Client: The target is a cupin type-2 domain-containing protein from Desulfovibrio sp. TomC, with this sequence: MTFKDMLDLSGSELSVNALPAGVSVPFTHWHKRNEEVYVVLSGTGQFYVDGDEFAVAQGSVIRVSPAGERCLKADATSPLLYLCLQTEANSLVQATENDGVIVASKPSWL

The starting design is a 90-residue minibinder: SRAEVAGGFGLPITVRVYIALKDEIVEIPIEIEGLSLREAIELAREVLREAEKVAGDEELVERLFERLERELRERFPGRRVRMELIYYPR

Backbone model:
């Protein structure tokens, strides 16, 4: 279970994942709280969510809400390399509350 | 520090590579202290190439796992390296 005891990130987790051609993640799963964002870095594959299947390729970005039952696989002719970012759903306040604060301090190039 | 940069201050990025066997799929999660995103992507591609060579052969997968663990500890001296070999039925 506890593969990691590095806790540098407080609200998100990032992985780089590789599926050889024709290989699938070996299970379908969901999360209680966290959403996931999948970003395909290279290759082609199929993504599954809640009974829907669709093709993915380099540049595809897929957000899966916590309850979404998801899986993915590489196509038979191409491996699939992708990022998976996991974070607590509904925690992004900047889009709704103007969380950014501009300050007077500056780096040397300003 | 208010900022941490992967590769400098221990931002954890898990590299996860899958390998097909006849009746199972193997997952190899790899965590290396201080790995940058670029290093993680390069490692994932490297391990993927090795995984393709050993697909279908459990003994070769186990030998690959042992070799990777040894090589990664040498390549990233002084950094914590954690790896697992996890089997799933297909």
């Amino acid at each position: 279970m506890t593969f990691k005891d590095m806790l540098d990130l407080s609200g998100s987790e990032l992985s780089v994942n590789a599926l050889p051609a024709g290989v699938s993640v070996p299970f379908t799963h969901w999360h209680k709280r966290n959403e996931e964002v999948y970003v395909v870095l290279s290759g082609t594959g199929q993504f599954y969510v809640d009974g829907d299947e669709f093709a993915v390729a380099q540049g595809s970005v897929i957000r899966v809400s916590p309850a979404g039952e998801r899986c993915l696989k590489a196509d038979a002719t191409s491996p699939l390399l992708y990022l998976c970012l996991q974070t607590e759903a509904n925690s992004l306040v900047q889009a709704t509350e103007n969380d950014g604060v501009i300050v007077a301090s500056k780096p040397s190039w300003l | 520090s208010r900022a941490e940069v992967a590769g400098g201050f221990g931002l954890p990025i898990t590299v996860r590579v899958y390998i097909a066997l006849k009746d199972e799929i193997v997952e190899i999660p790899i965590e290396i202290e201080g790995l940058s995103l670029r290093e993680a992507i390069e490692l994932a591609r490297e391990v993927l190439r090795e995984a393709e060579k050993v697909a279908g052969d459990e003994e070769l997968v186990e030998r690959l796992f042992e070799r990777l663990e040894r090589e990664l500890r040498e390549r990233f001296p002084g950094r914590r390296v954690r790896m697992e070999l996890i089997y799933y039925p297909r």

Where does it sit?

Consultant: Its first strand pairs with a target strand, with binder T14, R16 and Y18 making backbone hydrogen bonds to target L14, V16 and A18. Its first helix covers a greasy patch that includes target V16, L41 and L81, while its other strands reach target F3, P26 and F27. Nothing here is measured in a lab: structures and outcomes alike are a model's predictions. Each mutant is compared with the parent, the best design so far.

Client: What does I25→A/R80→H do?

Consultant: It scores below the parent. Binder I25, on the second strand, rests against target V23 and P26, and alanine reaches only P26. The binder's loop residue 80 trades a glancing touch on target M6 for packing on F3. Lost hydrophobic bulk at 25 may be the cost, but neither swap is isolated.

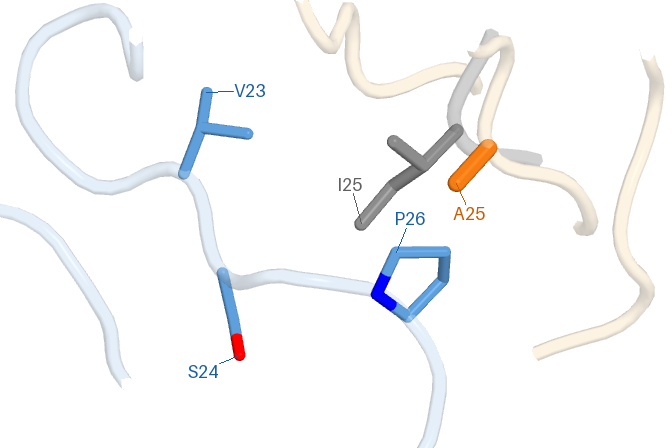
I25→A near target V23, S24 and P26, with the old side chain gray, the new one orange and target residues blue. In every panel, a dashed line is a polar contact in that particular model; the text counts only contacts that most of the models share.

Client: And I25→V/R45→I?

Consultant: That pair is predicted to be harmless, though no gain, so the parent stays. Valine also loses target V23, so that loss alone hardly explains the previous mutant. On the binder helix, isoleucine gives up R45's hydrogen bond to target S42 but still meets L81, suggesting the bond is dispensable.

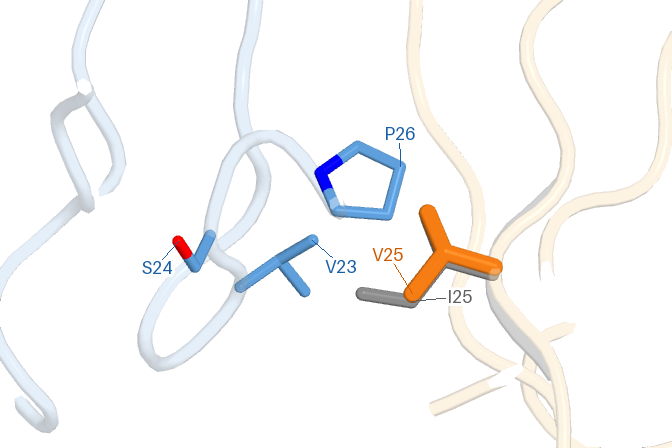
I25→V beside target V23, S24 and P26.

Client: What about Y18→E/A40→Y?

Consultant: It is predicted to bind far more weakly, and cannot be placed reliably on the target. In the parent, Y18 lies against target L19, V25 and P26, and helix residue A40 against target V16. A charge probably suits the first, nonpolar patch poorly, and a large ring may crowd the second.

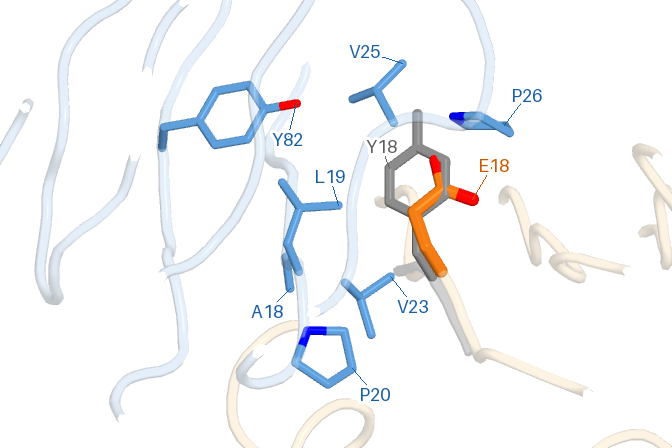
Y18→E with target residues including L19, V25 and P26.

Client: How does V15→F/P29→W fare?

Consultant: It scores far below the parent. Binder V15, on the pairing strand, only grazes target V16, while binder P29, on the second strand, sits against target F3. Either aromatic replacement might be too bulky, but the modelled complex is too uncertain to show it.

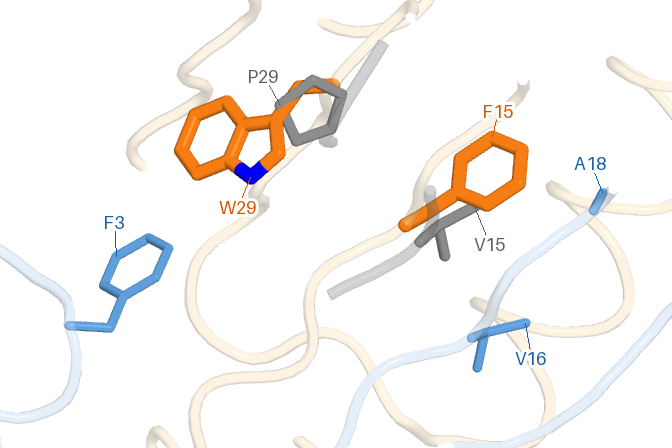
P29→W and V15→F with target F3, V16 and A18.

Client: And L48→V/E84→D?

Consultant: It scores level with the parent and is not kept. Valine on the binder helix retains leucine's contacts with target A18, P20 and P79, so a smaller hydrophobe seems sufficient. On the third strand, aspartate loses a faint touch on target F3. Binder E52 gains contact with target P20 and a hydrogen bond to the A21 backbone, without net benefit.

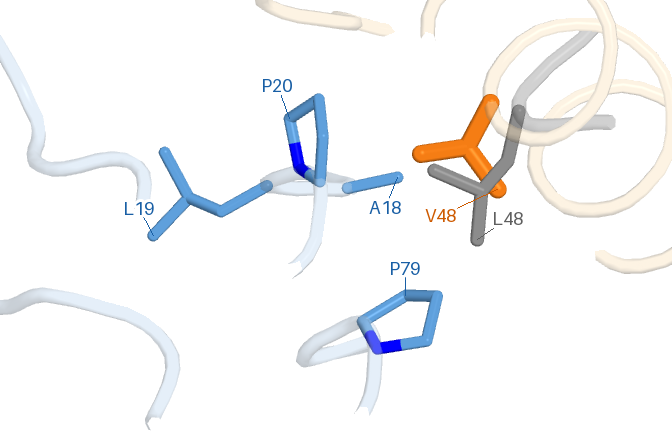
L48→V among target A18, L19, P20 and P79.

Client: What happens with Y18→P/E52→W?

Consultant: Predicted binding is far weaker, with no trustworthy placement. Proline has neither tyrosine's aromatic ring nor a backbone NH, so it plausibly disrupts both the packing and the pairing with target A18. Helix residue E52 of the binder only skims target P20 and P79, but tryptophan there could also contribute.

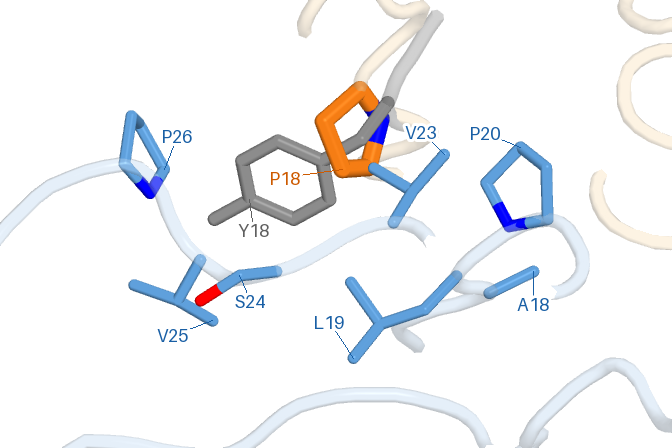
Y18→P with target residues including A18, L19, V25 and P26.

Client: What of A40→V/R45→V?

Consultant: It is predicted to be very harmful. Binder V40 still meets target V16, whereas V45 loses the bond to target S42 and nearly leaves L81. Since isoleucine is tolerated at 45, I suspect the extra bulk at 40, though two beta-branched residues could also strain the helix.

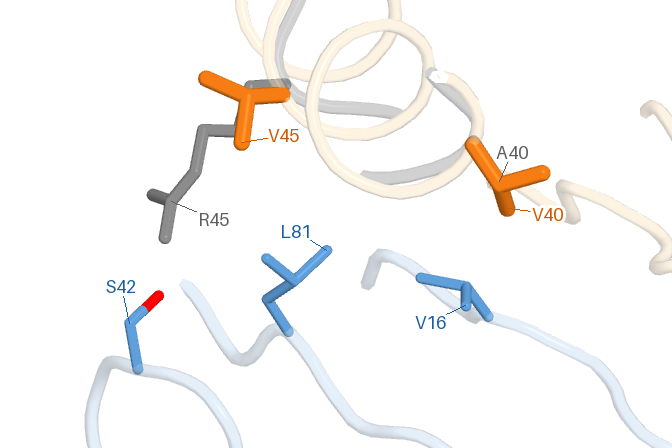
R45→V and A40→V with target V16, S42 and L81.

Client: And A40→T/A44→F?

Consultant: This mutant scores far below the parent, and its position on the target is unresolved. Both original alanines face the target's sheet, A40 against target V16 and A44 just reaching target V16, A18 and L81. Small side chains may be what lets the helix lie close.

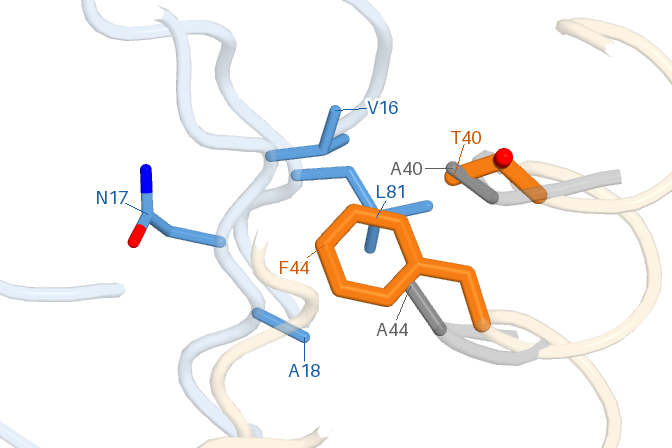
A44→F and A40→T with target V16, N17, A18 and L81.

Client: How about K53→R/R90→Q?

Consultant: It is predicted to bind more tightly, and becomes the parent, so both swaps carry forward. Neither binder position, 53 in the helix or 90 at the chain's end, holds a steady target contact before or after. The contacts do not explain this gain.

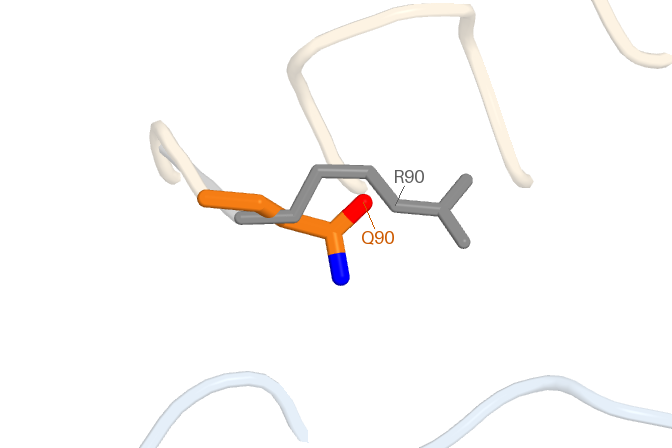
R90→Q, with no target residue close enough to be drawn.

Client: What does A44→F/R82→Y do?

Consultant: It scores far below the new parent, with no dependable docking. The parent's R82, on the third strand, lies against target F3 and M6, and tyrosine may disturb that. However, both mutants with phenylalanine at 44 fare alike, which points toward crowding near target V16, A18 and L81.

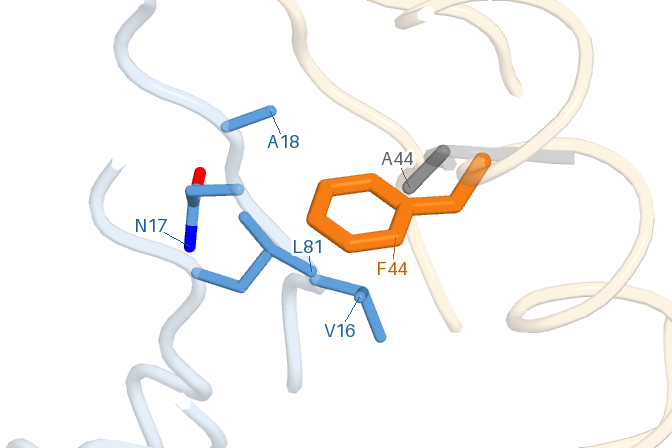
A44→F beside target V16, N17, A18 and L81.

Client: And P12→V/R16→S?

Consultant: It is predicted to bind more weakly. Serine keeps the binder's backbone bonds to target V16 and A18, but loses arginine's hydrogen bonds to target S15 and N17. A long polar side chain thus seems to add something beyond strand pairing. The loop swap may share the blame, as valine keeps target L7 but loses L9.

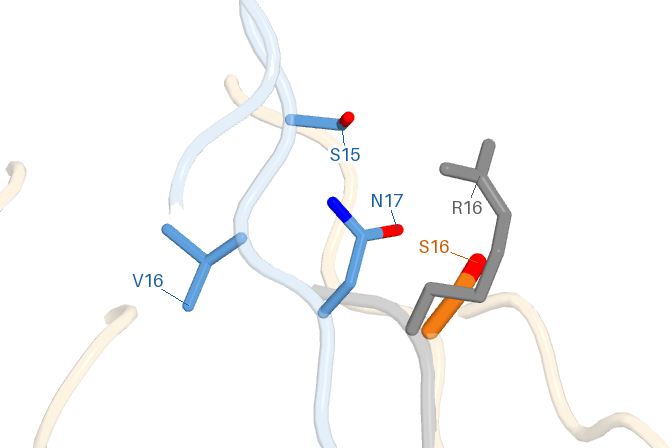
R16→S with target S15, V16 and N17.

Client: What about I25→S/R45→Y?

Consultant: That is predicted to be very harmful. Serine at binder 25 keeps target P26 and loses V23, while tyrosine at 45 keeps target L81 and adds a hydrogen bond to S42 that this parent lacks. A small polar residue may suit the nonpolar patch poorly, or the ring may fit badly despite its bond.

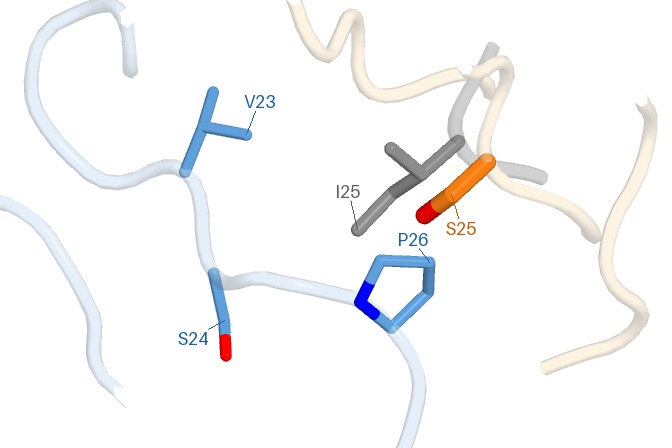
I25→S near target V23, S24 and P26.

Client: How does L11→K/R45→Q come out?

Consultant: It scores below the parent. In the binder loop, L11 now rests on target S12, and lysine moves to target L7. Glutamine preserves arginine's contact with target L81. A charge beside a leucine could be unfavorable, but the contacts give no clear cause.

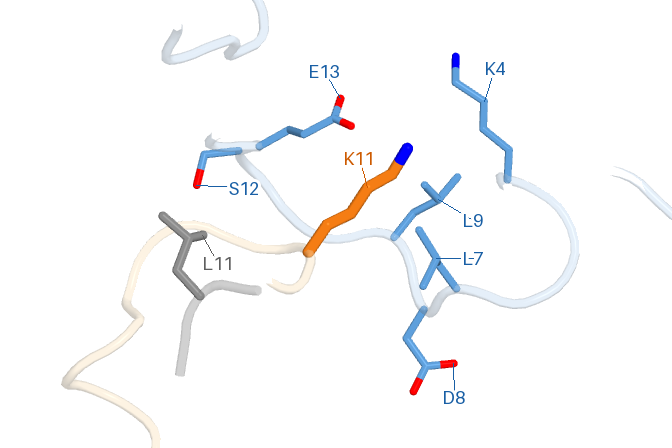
L11→K, with the old binder laid onto the new pose, near target residues including L7, S12 and E13.

Client: And E31→K/R45→N?

Consultant: Predicted binding is about unchanged, and the parent stays. On the binder's second strand, lysine keeps target F3, adds M6 and forms a salt bridge with target D8. Asparagine at 45 almost loses target L81. A gain and a loss may cancel, or both may matter little.

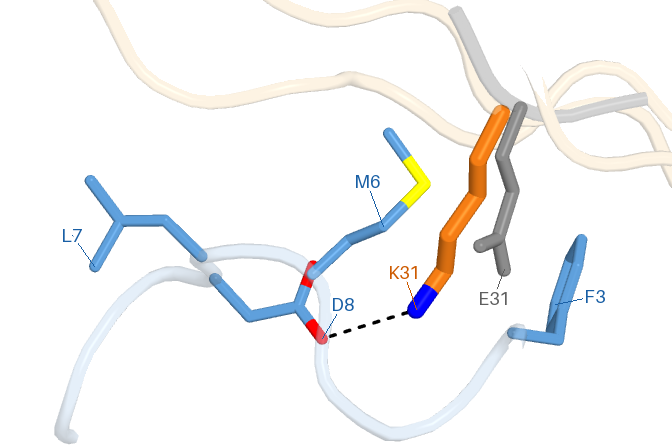
E31→K with target F3, M6, L7 and D8.

Client: What happens with A40→E/E52→R?

Consultant: It is predicted to bind far more weakly. Glutamate hardly touches target V16, where alanine sits snugly, and arginine loses E52's light contacts with target P20, A21 and P79. A larger residue at binder 40 is again suspect, here bringing charge to a greasy surface, though the charge reversal at 52 may count too.

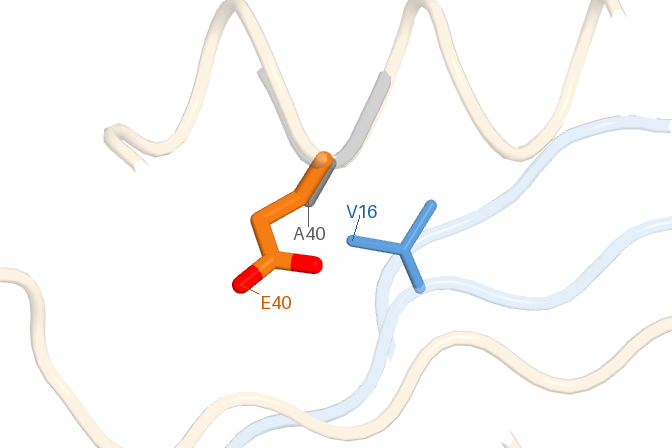
A40→E beside target V16.

Client: What of E27→F/E31→S?

Consultant: It scores below the parent. Both swaps lie on the binder's second strand. Phenylalanine finds no steady partner where glutamate brushes target F27, and serine exchanges target F3 for M6. Glutamate and lysine at 31 both reach target F3, so length may matter there more than charge.

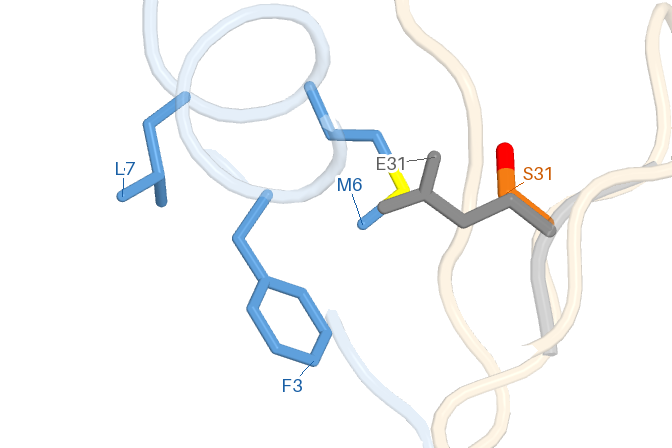
E31→S with target F3, M6 and L7.

Client: And L11→K/A44→I?

Consultant: It is predicted to be very harmful. Lysine leaves target S12 for a salt bridge with target E13, and isoleucine presses on target V16, N17, A18 and L81, a surface alanine scarcely reaches. But the binder shifts: its V17 loses target A18, and its A40 and I41 lose target V16. Isoleucine probably acts as a wedge, gaining contacts at its neighbors' expense.

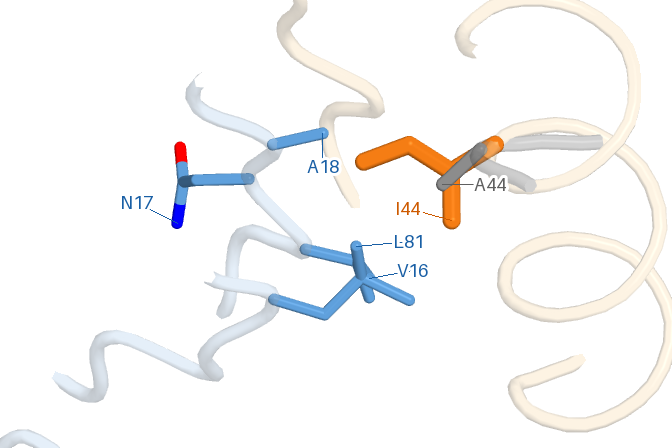
A44→I with target V16, N17, A18 and L81.

Client: How about E4→N/L11→M?

Consultant: The pair is predicted to be helpful, and this mutant becomes the parent. Both are binder loop positions. Residue 4 has no steady target contact either way, and methionine only brushes target S10 and S12, where leucine rests on S12. The contacts offer no explanation, and neither swap can take sole credit.

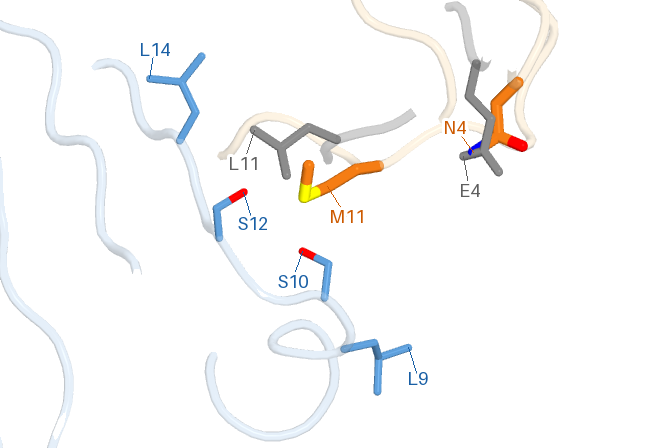
L11→M and E4→N with target L9, S10, S12 and L14.

Client: Which design is best overall?

Consultant: The one carrying E4→N/L11→M/K53→R/R90→Q, which scores far above the start and has a confidently modelled interface. In it, binder Q90 lies against target P26 and hydrogen bonds to its backbone, contacts absent when that swap first appears. Its sequence is: SRANVAGGFGMPITVRVYIALKDEIVEIPIEIEGLSLREAIELAREVLREAERVAGDEELVERLFERLERELRERFPGRRVRMELIYYPQ

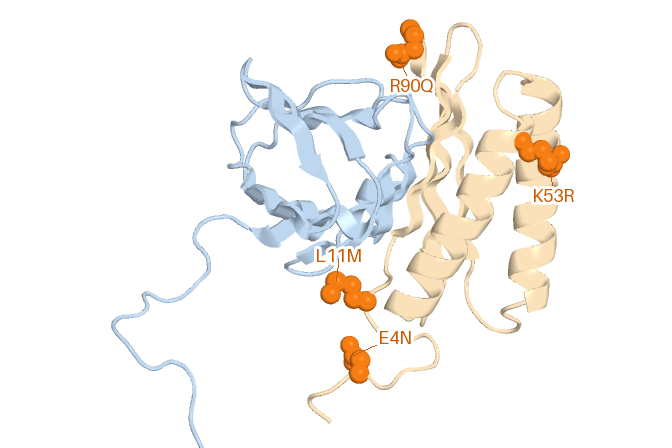
The whole final complex, with the target pale blue, the binder pale orange and side chains that differ from the start as orange spheres.

Client: So what does this target want from a binder?

Consultant: The predictions favor a strand paired with target L14, V16 and A18 through binder T14, R16 and Y18. They suggest a long polar side chain at 16 for target S15 and N17, and an aromatic at 18 for target L19, V25 and P26. On the binder helix they favor alanine at 40 and 44, with hydrophobic residues at 41 and 48, while 45 appears more permissive. Around that core, they favor isoleucine or valine at binder 25, and retain binder P29 and long side chains at 31 and 82 against target F3, and binder Y88 against target P26 and F27.

Because the swaps come in pairs, these preferences are inferences. The gains come from peripheral changes that leave the core intact. The predictions disfavor mutants with extra bulk at binder 40 or 44, glutamate or proline at 18, or very small residues at 16 or 25, and an added hydrogen bond or salt bridge does not appear to make up for a disturbed fit.